# Nanobody substitutions against a MIP18 family-like domain-containing protein

Target sequence: MDQNEELKEKIIAELKKIFDPEIPINIYDLGFIYDIGIDNGKVHILMTLTVPGCPIHHILTRQIKEQLSRLDGIEEVDVELTFEPRWSVEKITEDGKARLRELGYNV

Starting nanobody, numbered sequentially like the target: QVQLVESGGGLVQAGGSLRLSCTASGRTSSIALSAWFRQAPGKEREFLATVTWNLGHAYYMDSVKGRFTISRDKGKNTVYLQMDSLKPEDTAVYYCTARLFRSGGYDYWGQGTQVTVSS

Predicted complex (target, then binder):
Amino acid sequence: MDQNEELKEKIIAELKKIFDPEIPINIYDLGFIYDIGIDNGKVHILMTLTVPGCPIHHILTRQIKEQLSRLDGIEEVDVELTFEPRWSVEKITEDGKARLRELGYNV
Amino acid sequence: QVQLVESGGGLVQAGGSLRLSCTASGRTSSIALSAWFRQAPGKEREFLATVTWNLGHAYYMDSVKGRFTISRDKGKNTVYLQMDSLKPEDTAVYYCTARLFRSGGYDYWGQGTQVTVSS
């Protein structure tokens, strides 16, 4: 595993500590993180939310930047919001679905 | 700048299979998403499936879910579309696309490859 793969795993672990204020699942397992790019200490996060115009994106962007900036090897964090493709329940990870089932959701 | 080249199209009987390939060249390190679209004559371009480049997560439209599989090989800079159980209504020009980080959309498109499914 090279250094970028190790850093990617650490990034994912940090993203799993950030929760949606309405759904009690972390933003990674909710399928809000479409991709993670690493380029010479610059981290690019491509993410989504359930609907356009939701005001929480600024709060989540700040939390993502704060959490990731503390990791060794990260010099800059860029967070980009997109709705293409649109989010859907199919984007929830298996861990996210398991957690939702524990909470009584039919997923 | 990224260039995309599709291959693997052709004529196939209904019920058959094809595998499309899309090889990227140029500044490929910034690719975030790759996707397949298709366009039948007289119809609007239709999104089919996307795969996230670094995470490898795949997402499908209902019309192709269960029949089509998108995947990527980062080592070969290539995205694939495995198309099974093909129907005449799948006849179209198939395009691969790429979206880079910070681009705002699918900015790079291949030339397209024709898929024709006979009854």

All structures and binding effects here are computed, not measured.

## CDR2 and CDR3 around target Asp35

Problem: Binder Leu55, in CDR2, rests against target Asp35 and Ile36, and its backbone hydrogen-bonds to Asp35. Does Leu55 to Phe do anything to predicted binding?

Solution: Yes, it weakens it greatly, so the starting design remains the incumbent, the best so far. The ring adds target Tyr28, Ile33 and Tyr34, but binder Thr52 loses its packing against Tyr34. The extra bulk may displace its neighbors.

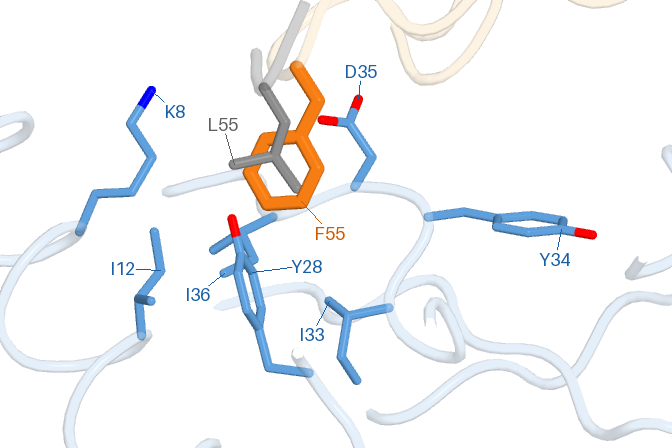
Leu55 to Phe near target Tyr28 and Ile33 through Ile36, with the old side chain gray, the new one orange and target residues blue. These views use one predicted model apiece and draw its polar contacts as dashes; the text follows the consensus of the predictions, so the two can differ.

Problem: Binder Phe101, in CDR3, covers target Asp35, Ile36, Gly37, His44 and Leu46. True or false: Phe101 to Asn changes predicted binding very little.

Solution: False; it deteriorates sharply. Asparagine retains only His44, probably because a small polar side chain cannot cover this broad strand surface.

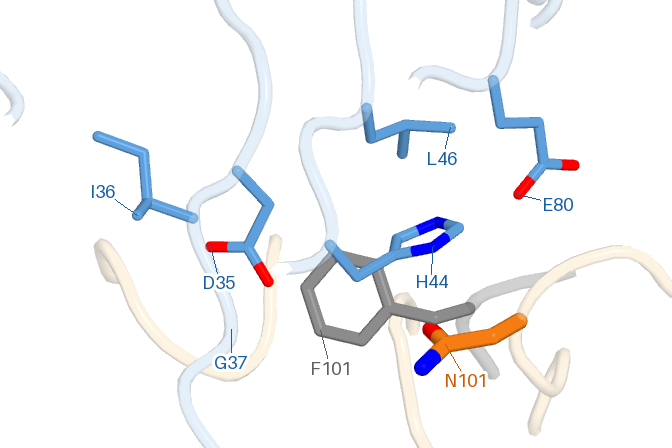
Phe101 to Asn near target Asp35, Gly37, His44 and Leu46.

Problem: Binder His57, in CDR2, only grazes target Tyr28, while Phe101 covers the strand surface. Is the candidate with His57 to Ile and Phe101 to Tyr a better binder than the incumbent?

Solution: Yes, it is predicted to be better, and both substitutions carry forward. Ile57 meets target Tyr34, and the backbone of binder Ala58 gains a hydrogen bond to target Lys91. Tyr101 gives up Ile36 and Leu46 but hydrogen-bonds to Asp35 and the Gly37 backbone. Either substitution could supply the gain.

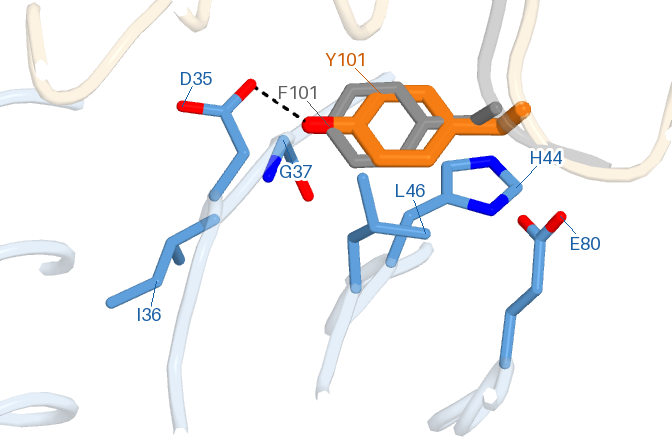
Phe101 to Tyr near target Asp35, Gly37 and His44.

## CDR1 beside target Leu46

Problem: Binder Leu33 touches target Leu46, while binder Ser34 has no lasting target contact. Do Leu33 to Met and Ser34 to Met together do anything to binding?

Solution: Yes, they strengthen predicted binding, giving a new incumbent. Met33 keeps Leu46 and also reaches target Pro85, plausibly through its longer, flexible nonpolar chain. Met34 still makes no steady contact, though an indirect contribution remains possible.

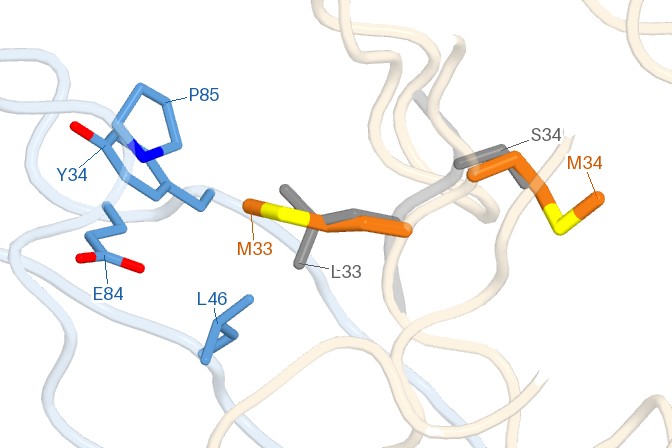
Leu33 to Met and Ser34 to Met near target Leu46 and Pro85.

## CDR3 along the target's Asp78 to Glu84 stretch

Problem: Binder Arg99 forms a salt bridge with target Glu80 and hydrogen-bonds to Thr82 and the Glu84 backbone. True or false: Arg99 to Glu leaves predicted binding nearly unchanged.

Solution: False; it falls steeply. The candidate cannot be placed reliably on the target, so its contacts are unknown. Repulsion between the new carboxylate and this acidic stretch is a likely cause.

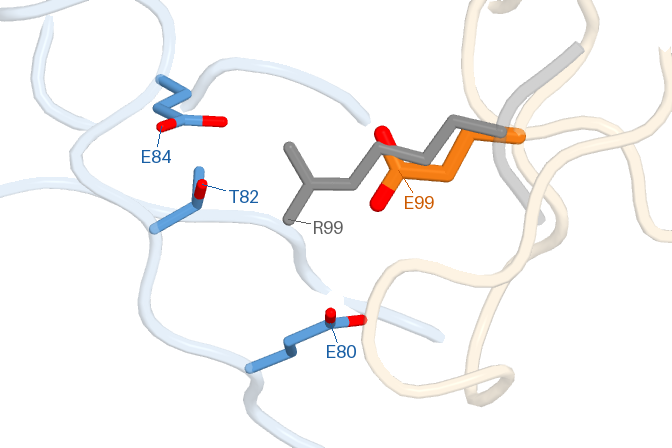
Arg99 to Glu, laid onto the earlier design's pose, near target Glu80, Thr82 and Glu84.

Problem: Binder Ile57 lies against target Tyr34, and Arg99 engages target Glu80, Thr82 and Glu84. Could you check whether Ile57 to Arg with Arg99 to Gln makes a better binder?

Solution: It makes a poorer one, by prediction. Arg57 trades Tyr34 for a hydrogen bond to the target Ile33 backbone. Gln99 loses arginine's polar contacts and merely brushes target Leu46. Either change could be responsible.

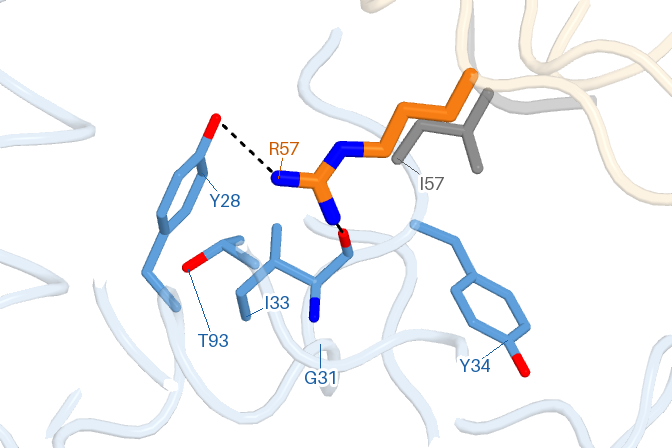
Ile57 to Arg near target Ile33 and Tyr34.

Problem: Binder Arg102 forms a salt bridge with target Asp78, hydrogen-bonds to the Val79 backbone and bonds to Glu80 through its own backbone. Does Arg102 to Pro affect binding at all?

Solution: Yes, it greatly weakens predicted binding. These bonds vanish, and binder Tyr101 loses its hydrogen bond to target Gly37. Proline has neither a charge nor a backbone NH, and its rigidity may also distort the loop.

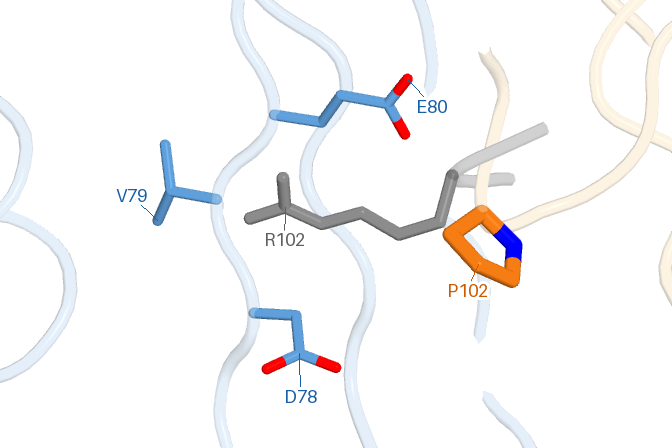
Arg102 to Pro near target Asp78, Val79 and Glu80.

Problem: Binder Ser103 makes only glancing contact with target Glu80. True or false: Ser103 to Tyr makes little difference to predicted binding.

Solution: False; it deteriorates. Tyrosine gains no firm contact, while neighboring Arg102 loses its hydrogen bond to target Val79. A bulky ring may shift the loop without offering anything in return.

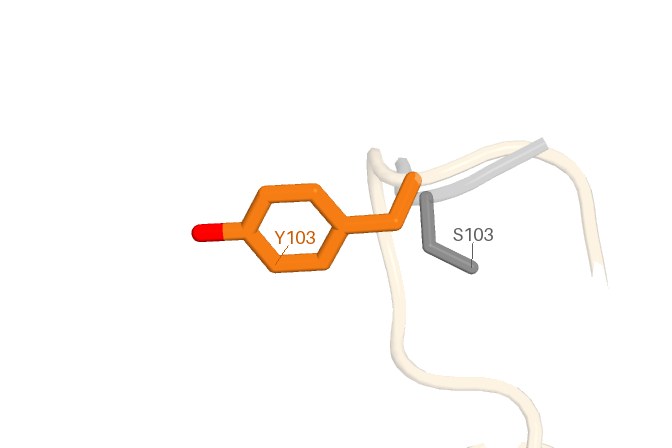
Ser103 to Tyr, with no target residue close enough to draw.

Problem: Binder Thr52, in CDR2, hydrogen-bonds to the target Tyr34 backbone and touches Tyr34 and Asp35, while Arg102 holds target Asp78 through Glu80. Does the candidate with Thr52 to Ser and Arg102 to Leu bind better than the incumbent?

Solution: No, it is predicted to be far poorer. Ser52 keeps the hydrogen bond but loses the Tyr34 packing. Leu102 keeps the backbone bond to Glu80 but cannot form the salt bridge or the Val79 bond. Losing the charge plausibly hurts, though the serine may contribute too.

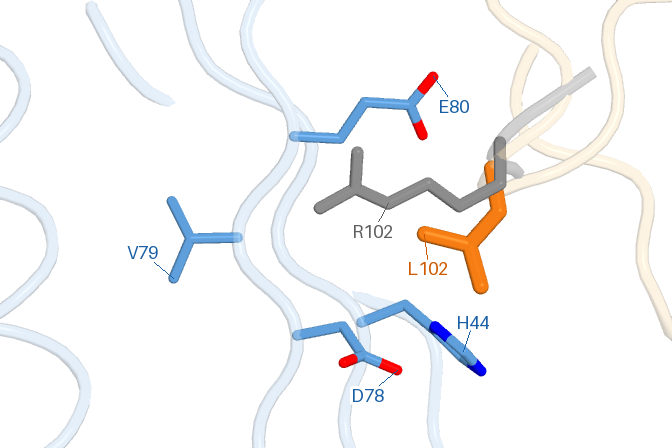
Arg102 to Leu near target Asp78, Val79 and Glu80.

Problem: Binder Gly104 scarcely reaches target Glu80. Does Gly104 to Glu do anything to binding?

Solution: Not really; the prediction is neutral, and the incumbent stays. Glu104 has no persistent target contact, so its charge probably stays clear of the acidic strand.

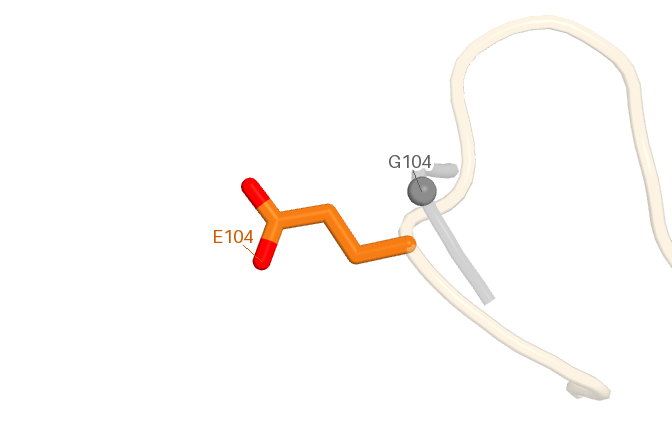
Gly104 to Glu, with no target residue close enough to draw.

## The loops around target Tyr34, Asp35 and His44

Problem: Binder Asn54, in CDR2, bonds to target Asp35 through both side chain and backbone and touches Ile36, while Arg102 pairs with target Asp78. True or false: Asn54 to Tyr with Arg102 to Trp hardly alters predicted binding.

Solution: False; it worsens greatly. Tyr54 reaches target Glu5 and Lys8 but loses the side-chain bond to Asp35. Trp102 lies along Asp78 through Glu80 and hydrogen-bonds to target His44, without a salt bridge. The new contacts apparently cannot replace the old ones, although neither substitution can be singled out.

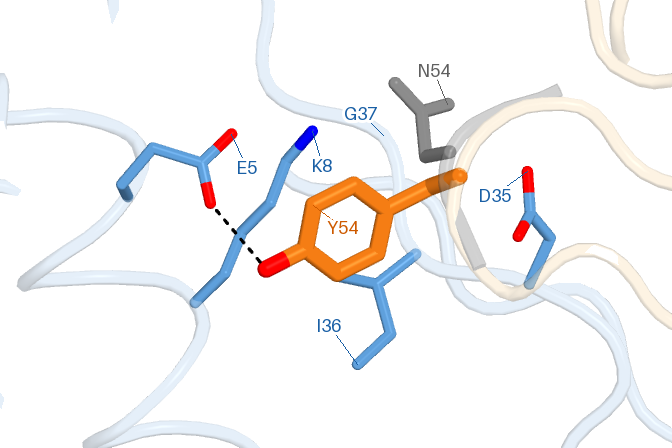
Asn54 to Tyr near target Glu5, Lys8 and Asp35.

Problem: Binder Ile31, in CDR1, only brushes target Asp35. Is the Ile31 to Val candidate a better binder than the incumbent?

Solution: No, they are predicted to be on par, and isoleucine stays. Valine is equally peripheral, which probably explains the tolerance. A salt bridge appears between binder Lys74 and target Glu5 without evident benefit.

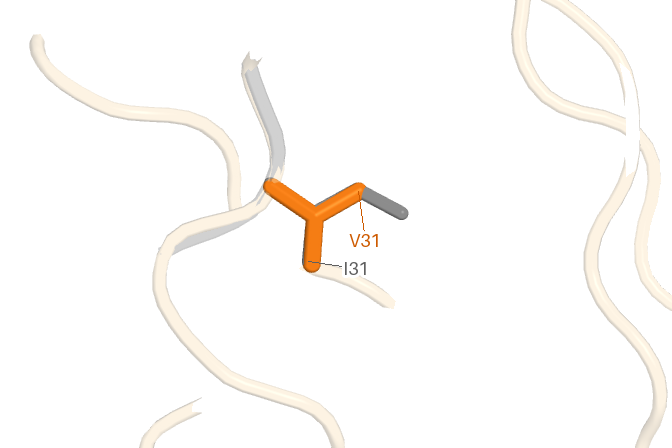
Ile31 to Val, with no target residue close enough to draw.

Problem: Binder Tyr101 covers target Asp35, Gly37 and His44 and hydrogen-bonds to the first two, while Ser103 grazes target Glu80. Do Tyr101 to Leu and Ser103 to His affect binding?

Solution: Yes, they weaken predicted binding severely. Leu101 keeps only His44, His103 gains nothing firm, and binder Arg99 loses its salt bridge. Removing the ring is a plausible cause, but added bulk at 103 may also hurt, as tyrosine there suggests.

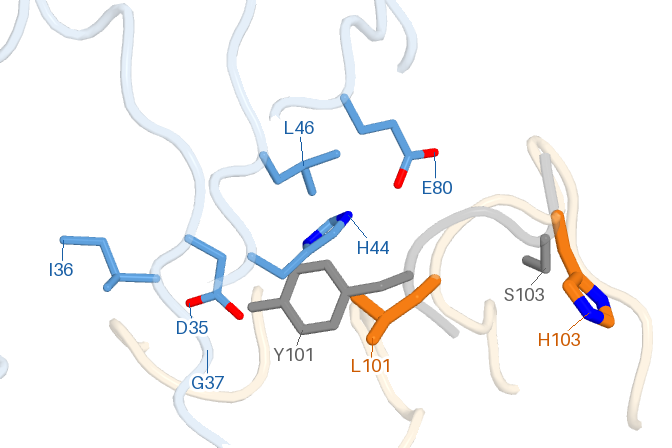
Tyr101 to Leu and Ser103 to His, with target Asp35, Gly37, His44 and Glu80.

Problem: Binder Ser29, in CDR1, lightly touches target Asp39, and Tyr59, in CDR2, rests against target Pro85 and Lys91. True or false: Ser29 to Phe with Tyr59 to Gln changes predicted binding very little.

Solution: True, and neither is kept. Phe29 settles against Asp39, while Gln59 retains Pro85 and hydrogen-bonds to Lys91. Both may be neutral, or their effects may cancel.

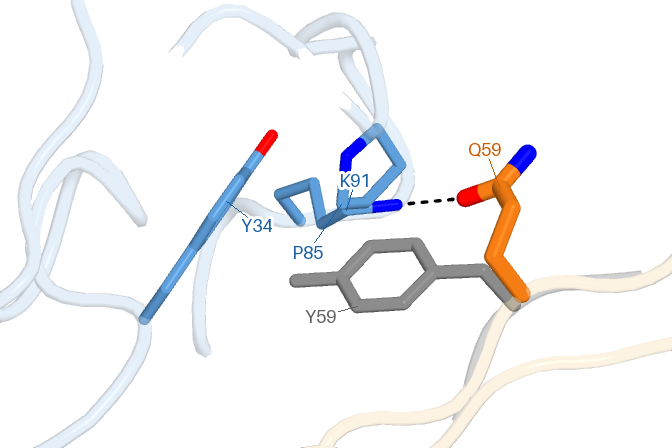
Tyr59 to Gln near target Pro85 and Lys91.

Problem: Binder Tyr101 spans target Asp35, Gly37 and His44. Would you check whether Tyr101 to Asn alone gives a better binder?

Solution: It gives a poorer one, according to the prediction. Asn101 touches and hydrogen-bonds to His44 but abandons Asp35 and Gly37. A polar group evidently does not make up for the ring's reach.

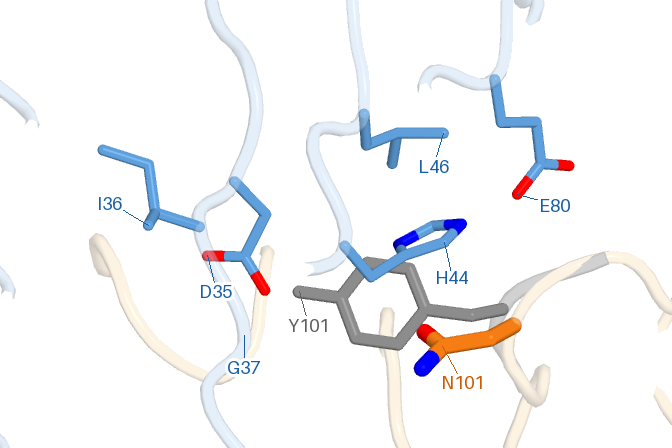
Tyr101 to Asn near target Asp35, Gly37 and His44.

Problem: Binder Tyr59 sits against target Pro85 and Lys91. Does Tyr59 to Phe do anything to binding?

Solution: Yes, it strengthens predicted binding and becomes the incumbent. Phe59 keeps both contacts and adds target Tyr34, perhaps because the ring fits more closely without its hydroxyl. Binder Arg99 loses its Glu80 salt bridge, so that pairing seems dispensable here.

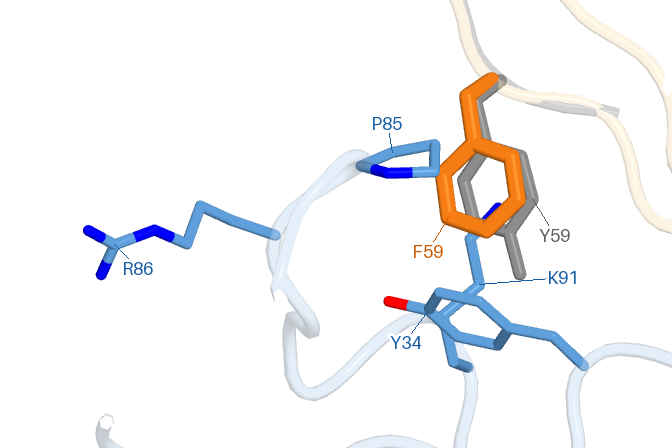
Tyr59 to Phe near target Tyr34, Pro85 and Lys91.

## The interface as a whole

The best design carries Leu33 to Met, Ser34 to Met, His57 to Ile, Tyr59 to Phe and Phe101 to Tyr. It is predicted to bind far better than the start, with a confidently modelled interface.

Its sequence: QVQLVESGGGLVQAGGSLRLSCTASGRTSSIAMMAWFRQAPGKEREFLATVTWNLGIAFYMDSVKGRFTISRDKGKNTVYLQMDSLKPEDTAVYYCTARLYRSGGYDYWGQGTQVTVSS

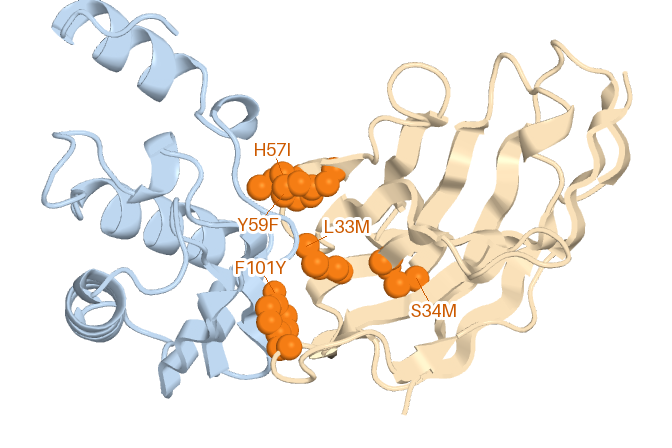
The whole final complex, with the target pale blue, the binder pale orange and side chains that differ from the start as orange spheres.

The predictions favor an aromatic ring at binder position 101, over target Asp35, Gly37 and His44, with tyrosine adding hydrogen bonds. They favor arginine at binder positions 99 and 102, along the acidic stretch from target Asp78 to Glu84.

They also favor nonpolar cover for target Tyr34, Leu46 and Pro85, supplied by binder Met33, Ile57 and Phe59, though only Phe59's benefit is isolated. Binder Thr52, Asn54 and Leu55 provide a compact hydrogen-bonding fit around target Tyr34 and Asp35, while binder Ala58 and framework Lys65 engage target Lys91 and Glu90.

In the binder, the predictions argue against negative charge at 99, non-aromatic residues at 101, proline or loss of charge at 102, and bulky rings at 55 or 103. Positions 31 and 104 tolerate the substitutions tried but offer no predicted gain.